# Shaping a helical minibinder against a PaaI family thioesterase

This site on a PaaI family thioesterase from Cytophagales posed a problem of mixed chemistry. Nonpolar side chains on its helices lay beside loops bearing amides, charges and exposed backbone, so a binder had to cover the greasy surface without stranding polar groups away from water.

The target sequence: MANPIVEFLNTQIGNTIENTPSEVSNWLKGKLISAELGKISVSFKVRKEMMNPAGVLHGGMASLIADDMMGLCLFTLNKEHFYTSVNLTIDFLKPAFLDDEIVAETEVIKDGRKITHCVCKLKRDDVVIAYSTSNLMATSKTNSFSQ

The starting minibinder, 94 residues long: SKKKIKKKKLDKLSDKLSDLLKKAVKGSSDSEKKAAKKAIEMLKKAKNLEELSSVASVVRYFFPGPFEKSGSSLFKELKEAFKEIKKLVKEENQ

Modelled complex:
Amino acid sequence: MANPIVEFLNTQIGNTIENTPSEVSNWLKGKLISAELGKISVSFKVRKEMMNPAGVLHGGMASLIADDMMGLCLFTLNKEHFYTSVNLTIDFLKPAFLDDEIVAETEVIKDGRKITHCVCKLKRDDVVIAYSTSNLMATSKTNSFSQ
Amino acid sequence: SKKKIKKKKLDKLSDKLSDLLKKAVKGSSDSEKKAAKKAIEMLKKAKNLEELSSVASVVRYFFPGPFEKSGSSLFKELKEAFKEIKKLVKEENQ
């Protein structure tokens, strides 16, 4: 088997992402649409608690989705160490509303020696509503149960 | 022979991880049990320790909740299995 992470994710297409070590990821209730090496697509329903007072998806929630999905996307690279975000940049291009289905399309653009660069596009009905980038760097913490 | 000893260690660890995961999800939802069955199939298909280590990452990432809920004994056994796999993979790379 060439990539067990991707192989497992492909058995989970259509299922909600849950029971991960990240309580935030579990709270988001993303539904897996597709997964391959360095590229994933996950859908999210805009819920009432994700709205700002103006009745649109809170920018902080869009940022959280993008950041969380970049972490999952890195996991498909099957790296030995956990990664942490060095930065997160997001452009809010169009509003999203209650009960909208938002698809996060996330891709590793460059897997460099020190820095991995990712992009996440949030889409509604195939129209980009937010565009995000991040650089991520390996930590000393291993991707194991060793504490 | 060396090759037979490696095969026996691989099978033992694969079976142990599979058994631990099956026990951990015993009280879980049907969806989670189905996911665990897929992970167990992958554990049993691992052809070497490096593949087994990669599939073990699936267990660690997607099933920590069931192990935490199942009690300290089962979770401790899982941690020990991961440590042994990590050690053996390191030994192969030397």

All structures and outcomes here were computed, and no affinity was measured.

In the starting model, binder helices 2 and 3 lay across target P4, I5, F8, L9 and F75. The end of helix 3 met the target loop from N19 to P21, while helix 4 rested against target F145.

## 1. V55A

The first swap shortened binder V55, which sat in helix 3 against target M1 and P4. Predicted affinity fell, and the starting design remained the running best. Alanine only grazed P4. Binder M42 also lost its contacts with target M1 and E7, and binder E51 its hydrogen bond to the M1 backbone. Valine's bulk probably helped seat the target's N-terminus against these neighbors.

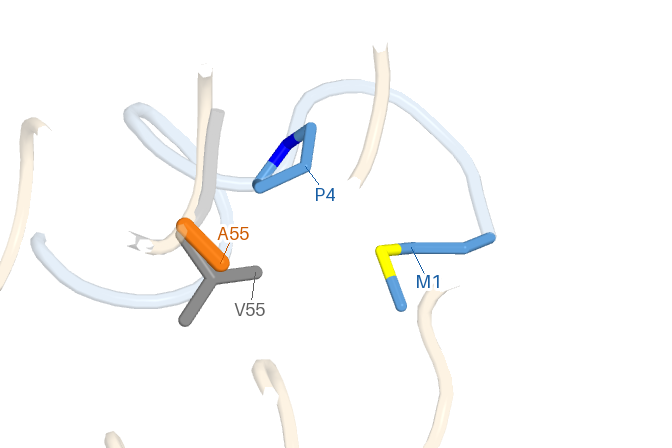
Binder swap V55A beside target M1 and P4, with the old side chain in gray, the new one in orange and target residues in blue. Only one of the repeated predictions is pictured each time, with dashes for its possible hydrogen bonds; the text follows the consensus of the predictions, so the two can differ.

## 2. S57K

Binder S57 in helix 3, only lightly in touch with target I5, F75 and N78, became lysine. The swap was predicted to improve binding and was carried forward. The lysine hydrogen-bonded to target N78 and the backbone of target K79, and formed a salt bridge with target E80. Its length and positive charge likely let it engage a polar loop largely beyond serine's reach. Elsewhere, binder P66 gained contact with target N19, and binder R60 eased away from target N143.

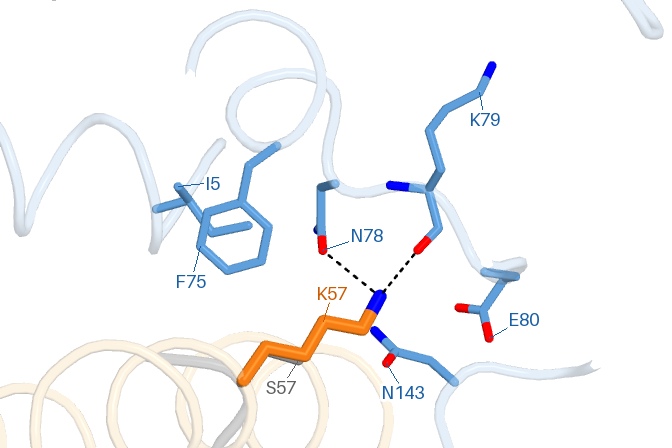
Binder swap S57K with target I5, F75, N78, K79 and E80.

## 3. S54A

In helix 3, binder S54 lay against target P4 and hydrogen-bonded to target N78. Replacing it with alanine was predicted to be neutral, so serine stayed. Alanine kept the P4 contact without the hydrogen bond, suggesting that the bond added little net benefit. Binder E51 also settled against target M1, while binder F62 and P66 lost their contacts with target F75 and N19, respectively.

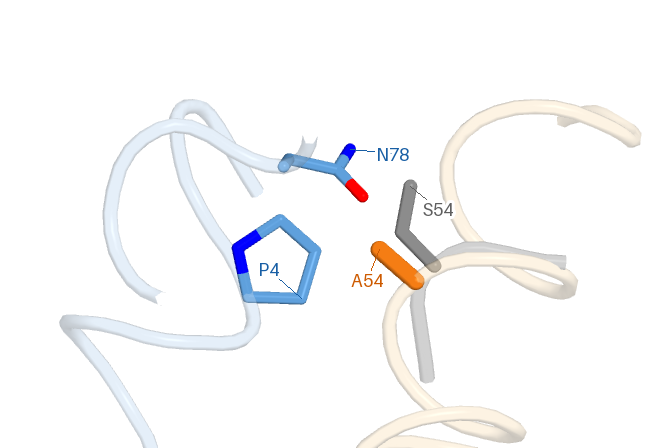
Binder swap S54A near target P4 and N78.

## 4. R60T

Threonine replaced binder R60, a helix 3 residue that by then only brushed target P21, F82, N143 and S144. The design ranked level with the running best and was not kept. Threonine rested against target F145, while binder P66 lost contact with target N19. The arginine's reach and charge apparently contributed little at this edge.

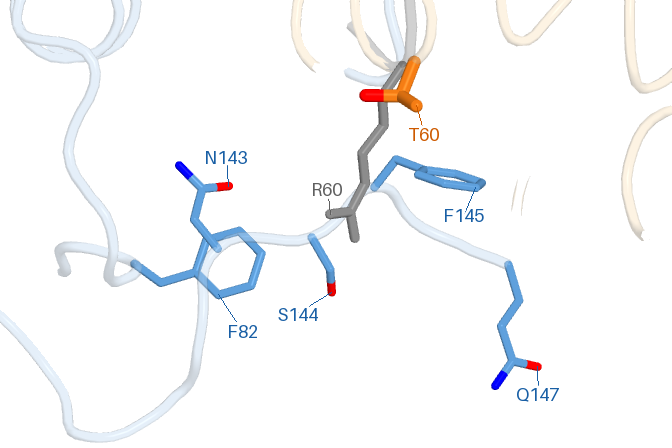
Binder swap R60T with target F82, N143, S144, F145 and Q147.

## 5. K79Q

Binder K79 in helix 4, which skimmed target Q147, became glutamine. The calculation favored the swap, and it joined the running best. Glutamine made only glancing contact with target T142, S144 and F145, and binder P66 no longer lay against target N19. These contacts did not explain the gain.

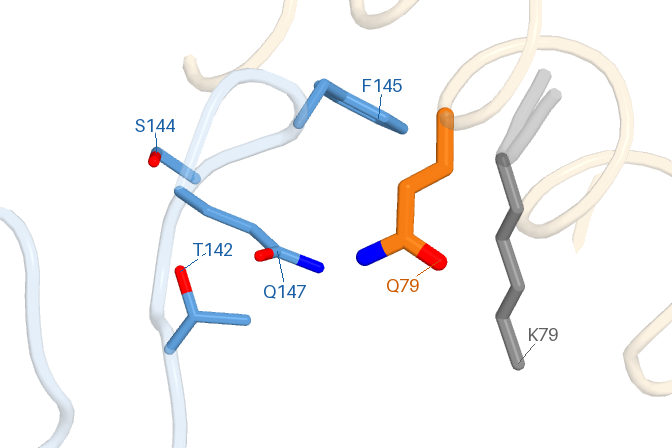
Binder swap K79Q near target T142, S144, F145 and Q147, with the old binder laid onto the new pose.

## 6. E51Q and P64Y

This trial changed both ends of helix 3. Binder E51 had touched target M1 and hydrogen-bonded to its backbone, while binder P64 had lain against target N19, T20 and P21. Predicted affinity rose, and both swaps were carried forward.

Binder Q51 only grazed target M1 and P4, and binder K45 lost contact with M1. Binder Y64 kept the T20 and P21 contacts, and its backbone hydrogen-bonded to that of target N19. The backbone of binder G65 did likewise, and binder P66 settled against N19. Proline lacks an amide hydrogen and restricts the chain, so replacing it may have allowed this backbone pairing. Neither swap was tested alone, however, so the credit could not be divided.

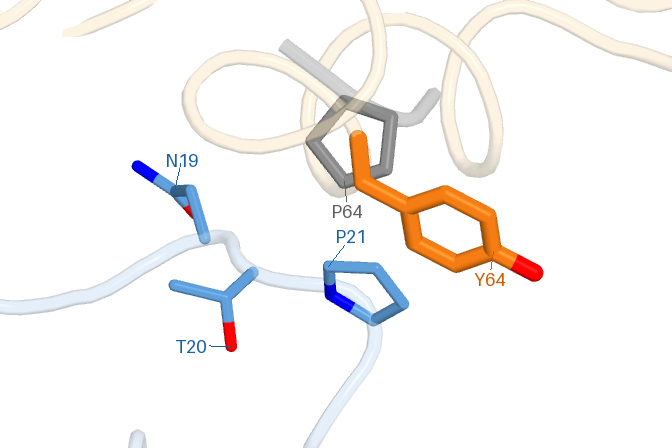
Binder swap P64Y beside target N19, T20 and P21.

## 7. A39K

Binder A39 in helix 2, whose methyl group rested on target F8, became lysine. The design ranked far worse, and alanine was retained. Lysine still touched F8 and added a hydrogen bond to the target P4 backbone, but binder M42 lost contact with F8 and binder K38 with target T11. Binder E32 also moved away from the like charge of target E18. The long, charged side chain probably disturbed the close fit of helix 2, at a cost that outweighed any polar gains.

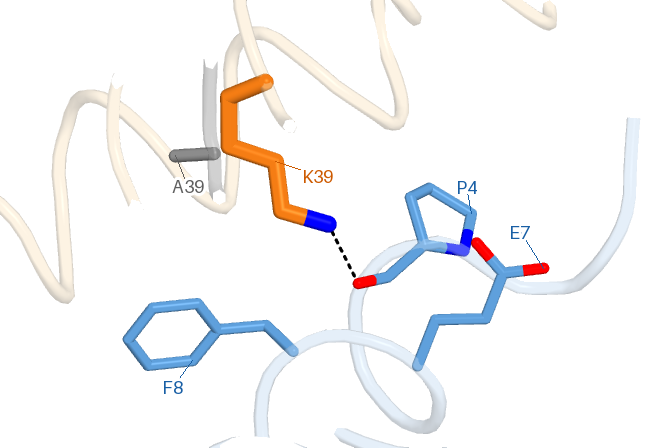
Binder swap A39K with target P4, E7 and F8.

## 8. K38A

Binder K38, lying against target T11 from helix 2, was trimmed to alanine. Predicted affinity was essentially unchanged, and the running best stood. Alanine still touched T11, which suggested that this contact needed only the base of the side chain.

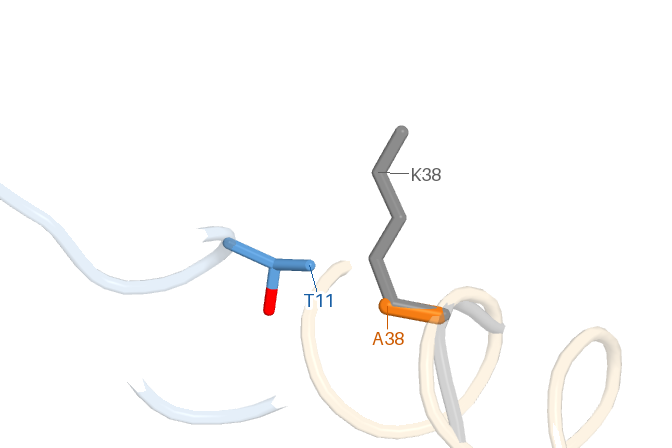
Binder swap K38A next to target T11.

## 9. K38A and F82I

The same swap beside target T11 was paired with isoleucine in place of binder F82, a helix 4 residue with no consistent target contact. The pair was predicted to be neutral and was set aside. Binder A38 kept the T11 contact and binder I82 reached target F145, so added contact with the target's tail brought no evident benefit.

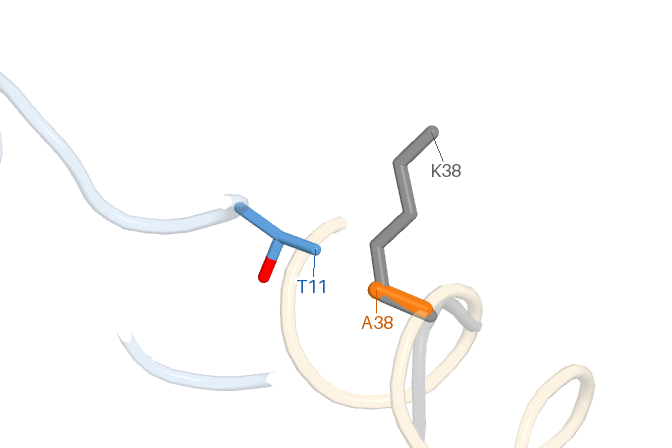
Binder swap K38A, from the paired trial, beside target T11.

## 10. Y61M

Methionine replaced binder Y61 in helix 3, where the tyrosine had lain against target T20, P21 and F75. The calculation favored neither version, and tyrosine stayed. Methionine held T20 and F75 but not P21, while binder F82 gained contact with target F145. A flexible nonpolar chain could apparently cover enough of this patch to stand in for the ring.

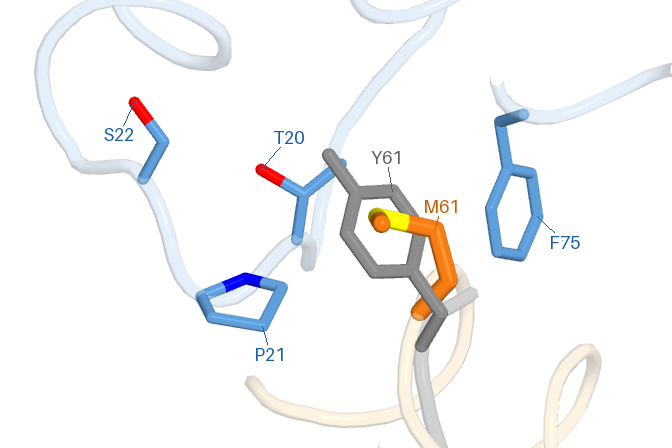
Binder swap Y61M with target T20, P21, S22 and F75.

## 11. S54A and F82I

These swaps altered binder S54, which touched target P4 and hydrogen-bonded to target N78, and binder F82, which had no stable partner on the target. The result ranked about the same and was not adopted. Alanine retained only the P4 contact, and isoleucine just brushed target S144. The serine's hydrogen bond again looked dispensable.

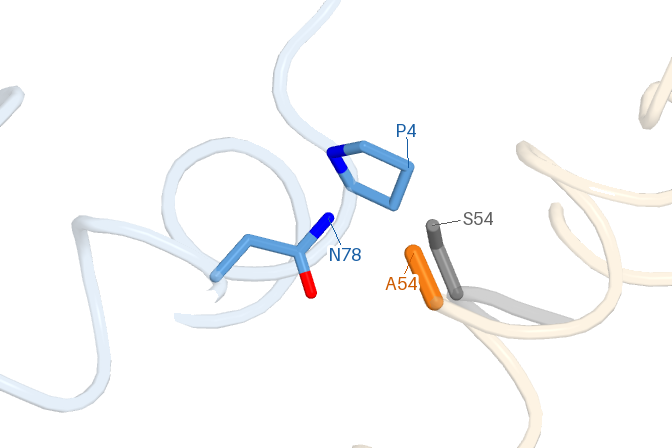
Binder swap S54A, from the paired trial, near target P4 and N78.

## 12. K38E and A46F

Binder K38, against target T11, had its charge reversed, and binder A46, a loop residue grazing target M1, became phenylalanine. Predicted affinity held steady, leaving the running best in place. Glutamate kept the T11 contact, phenylalanine still only grazed M1, and binder Q51 settled against target P4. The T11 contact seemed indifferent to charge, and the larger ring apparently found little to cover.

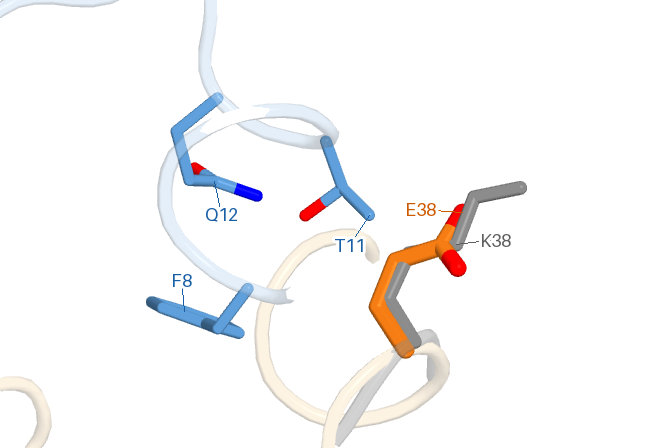
Binder swap K38E with target F8, T11 and Q12.

## 13. S54N

Asparagine was tried in place of binder S54, the neighbor of target P4 and hydrogen-bond partner of target N78. The swap was predicted to be neutral and was not retained. Despite its polar amide, asparagine touched P4 without bonding to N78. Together with the alanine results, this suggested that modest side chains could serve here with or without that bond.

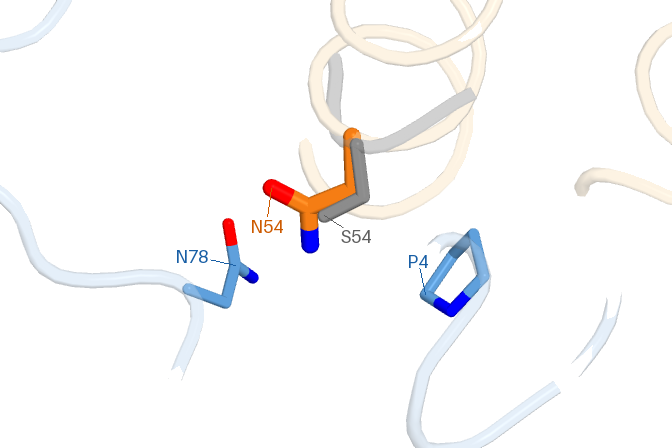
Binder swap S54N beside target P4 and N78.

## 14. V55I and K83A

Binder V55, against target M1 and P4, grew to isoleucine, while binder K83 in helix 4, with no lasting target contact, became alanine. The design ranked alongside the running best and did not replace it. Isoleucine preserved the M1 and P4 contacts, and alanine stayed clear of the target. Set beside V55A, this suggested that valine already supplied enough bulk, although V55I was not tested alone.

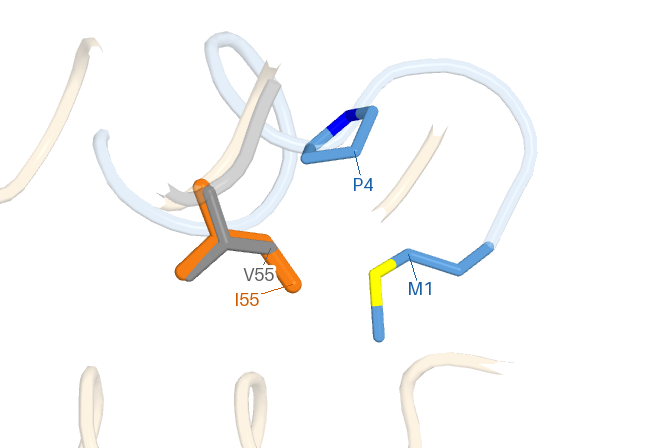
Binder swap V55I with target M1 and P4.

## 15. K38Q

Glutamine replaced binder K38 at its contact with target T11. The calculation showed no clear preference, so lysine remained. Glutamine touched T11 as alanine and glutamate had, consistent with a position where the tip of the side chain mattered little.

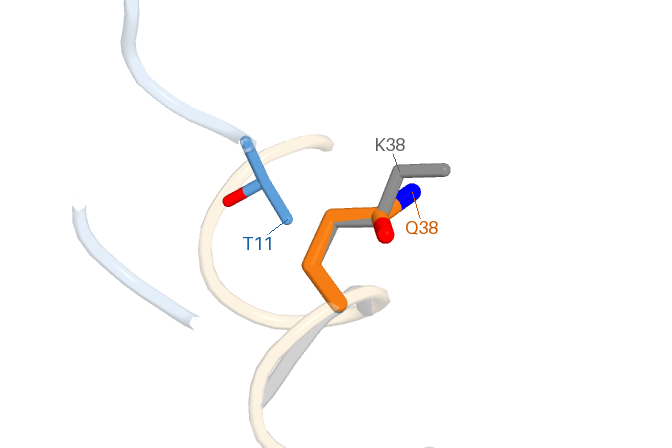
Binder swap K38Q next to target T11.

## The overall best design

The best design came from trial 6 and carried E51Q, S57K, P64Y and K79Q. It ranked far better than the start, and its interface was predicted with confidence.

Its sequence: SKKKIKKKKLDKLSDKLSDLLKKAVKGSSDSEKKAAKKAIEMLKKAKNLEQLSSVAKVVRYFFYGPFEKSGSSLFKELQEAFKEIKKLVKEENQ

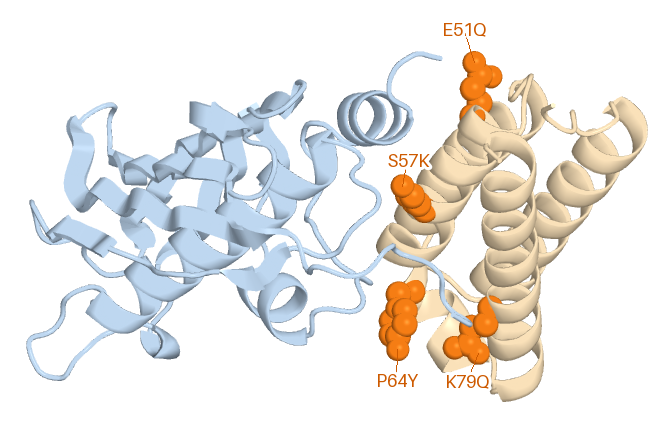
The final complex, with the target in pale blue, the binder in pale orange and side chains that differ from the start as orange spheres.

## What this target wants from a binder

The predictions favored a close nonpolar fit around target P4 and F8, with a small residue such as alanine at binder position 39 and valine or isoleucine at 55. Lysine at 39 and alanine at 55 were the swaps to avoid, especially the former. Binder M42, V58, F62 and F63 completed this modelled core but were never varied, and position 61 accepted tyrosine or methionine against target F75.

At the polar rim, the predictions favored a long, positive side chain at binder position 57, where lysine reached target N78, K79 and E80. They also favored binder Y64 and Q51 together, with backbone pairing to target N19, and binder Q79 for reasons that remained unclear. Binder positions 38 and 54 tolerated every replacement tried, and added contact with target F145 brought no predicted gain.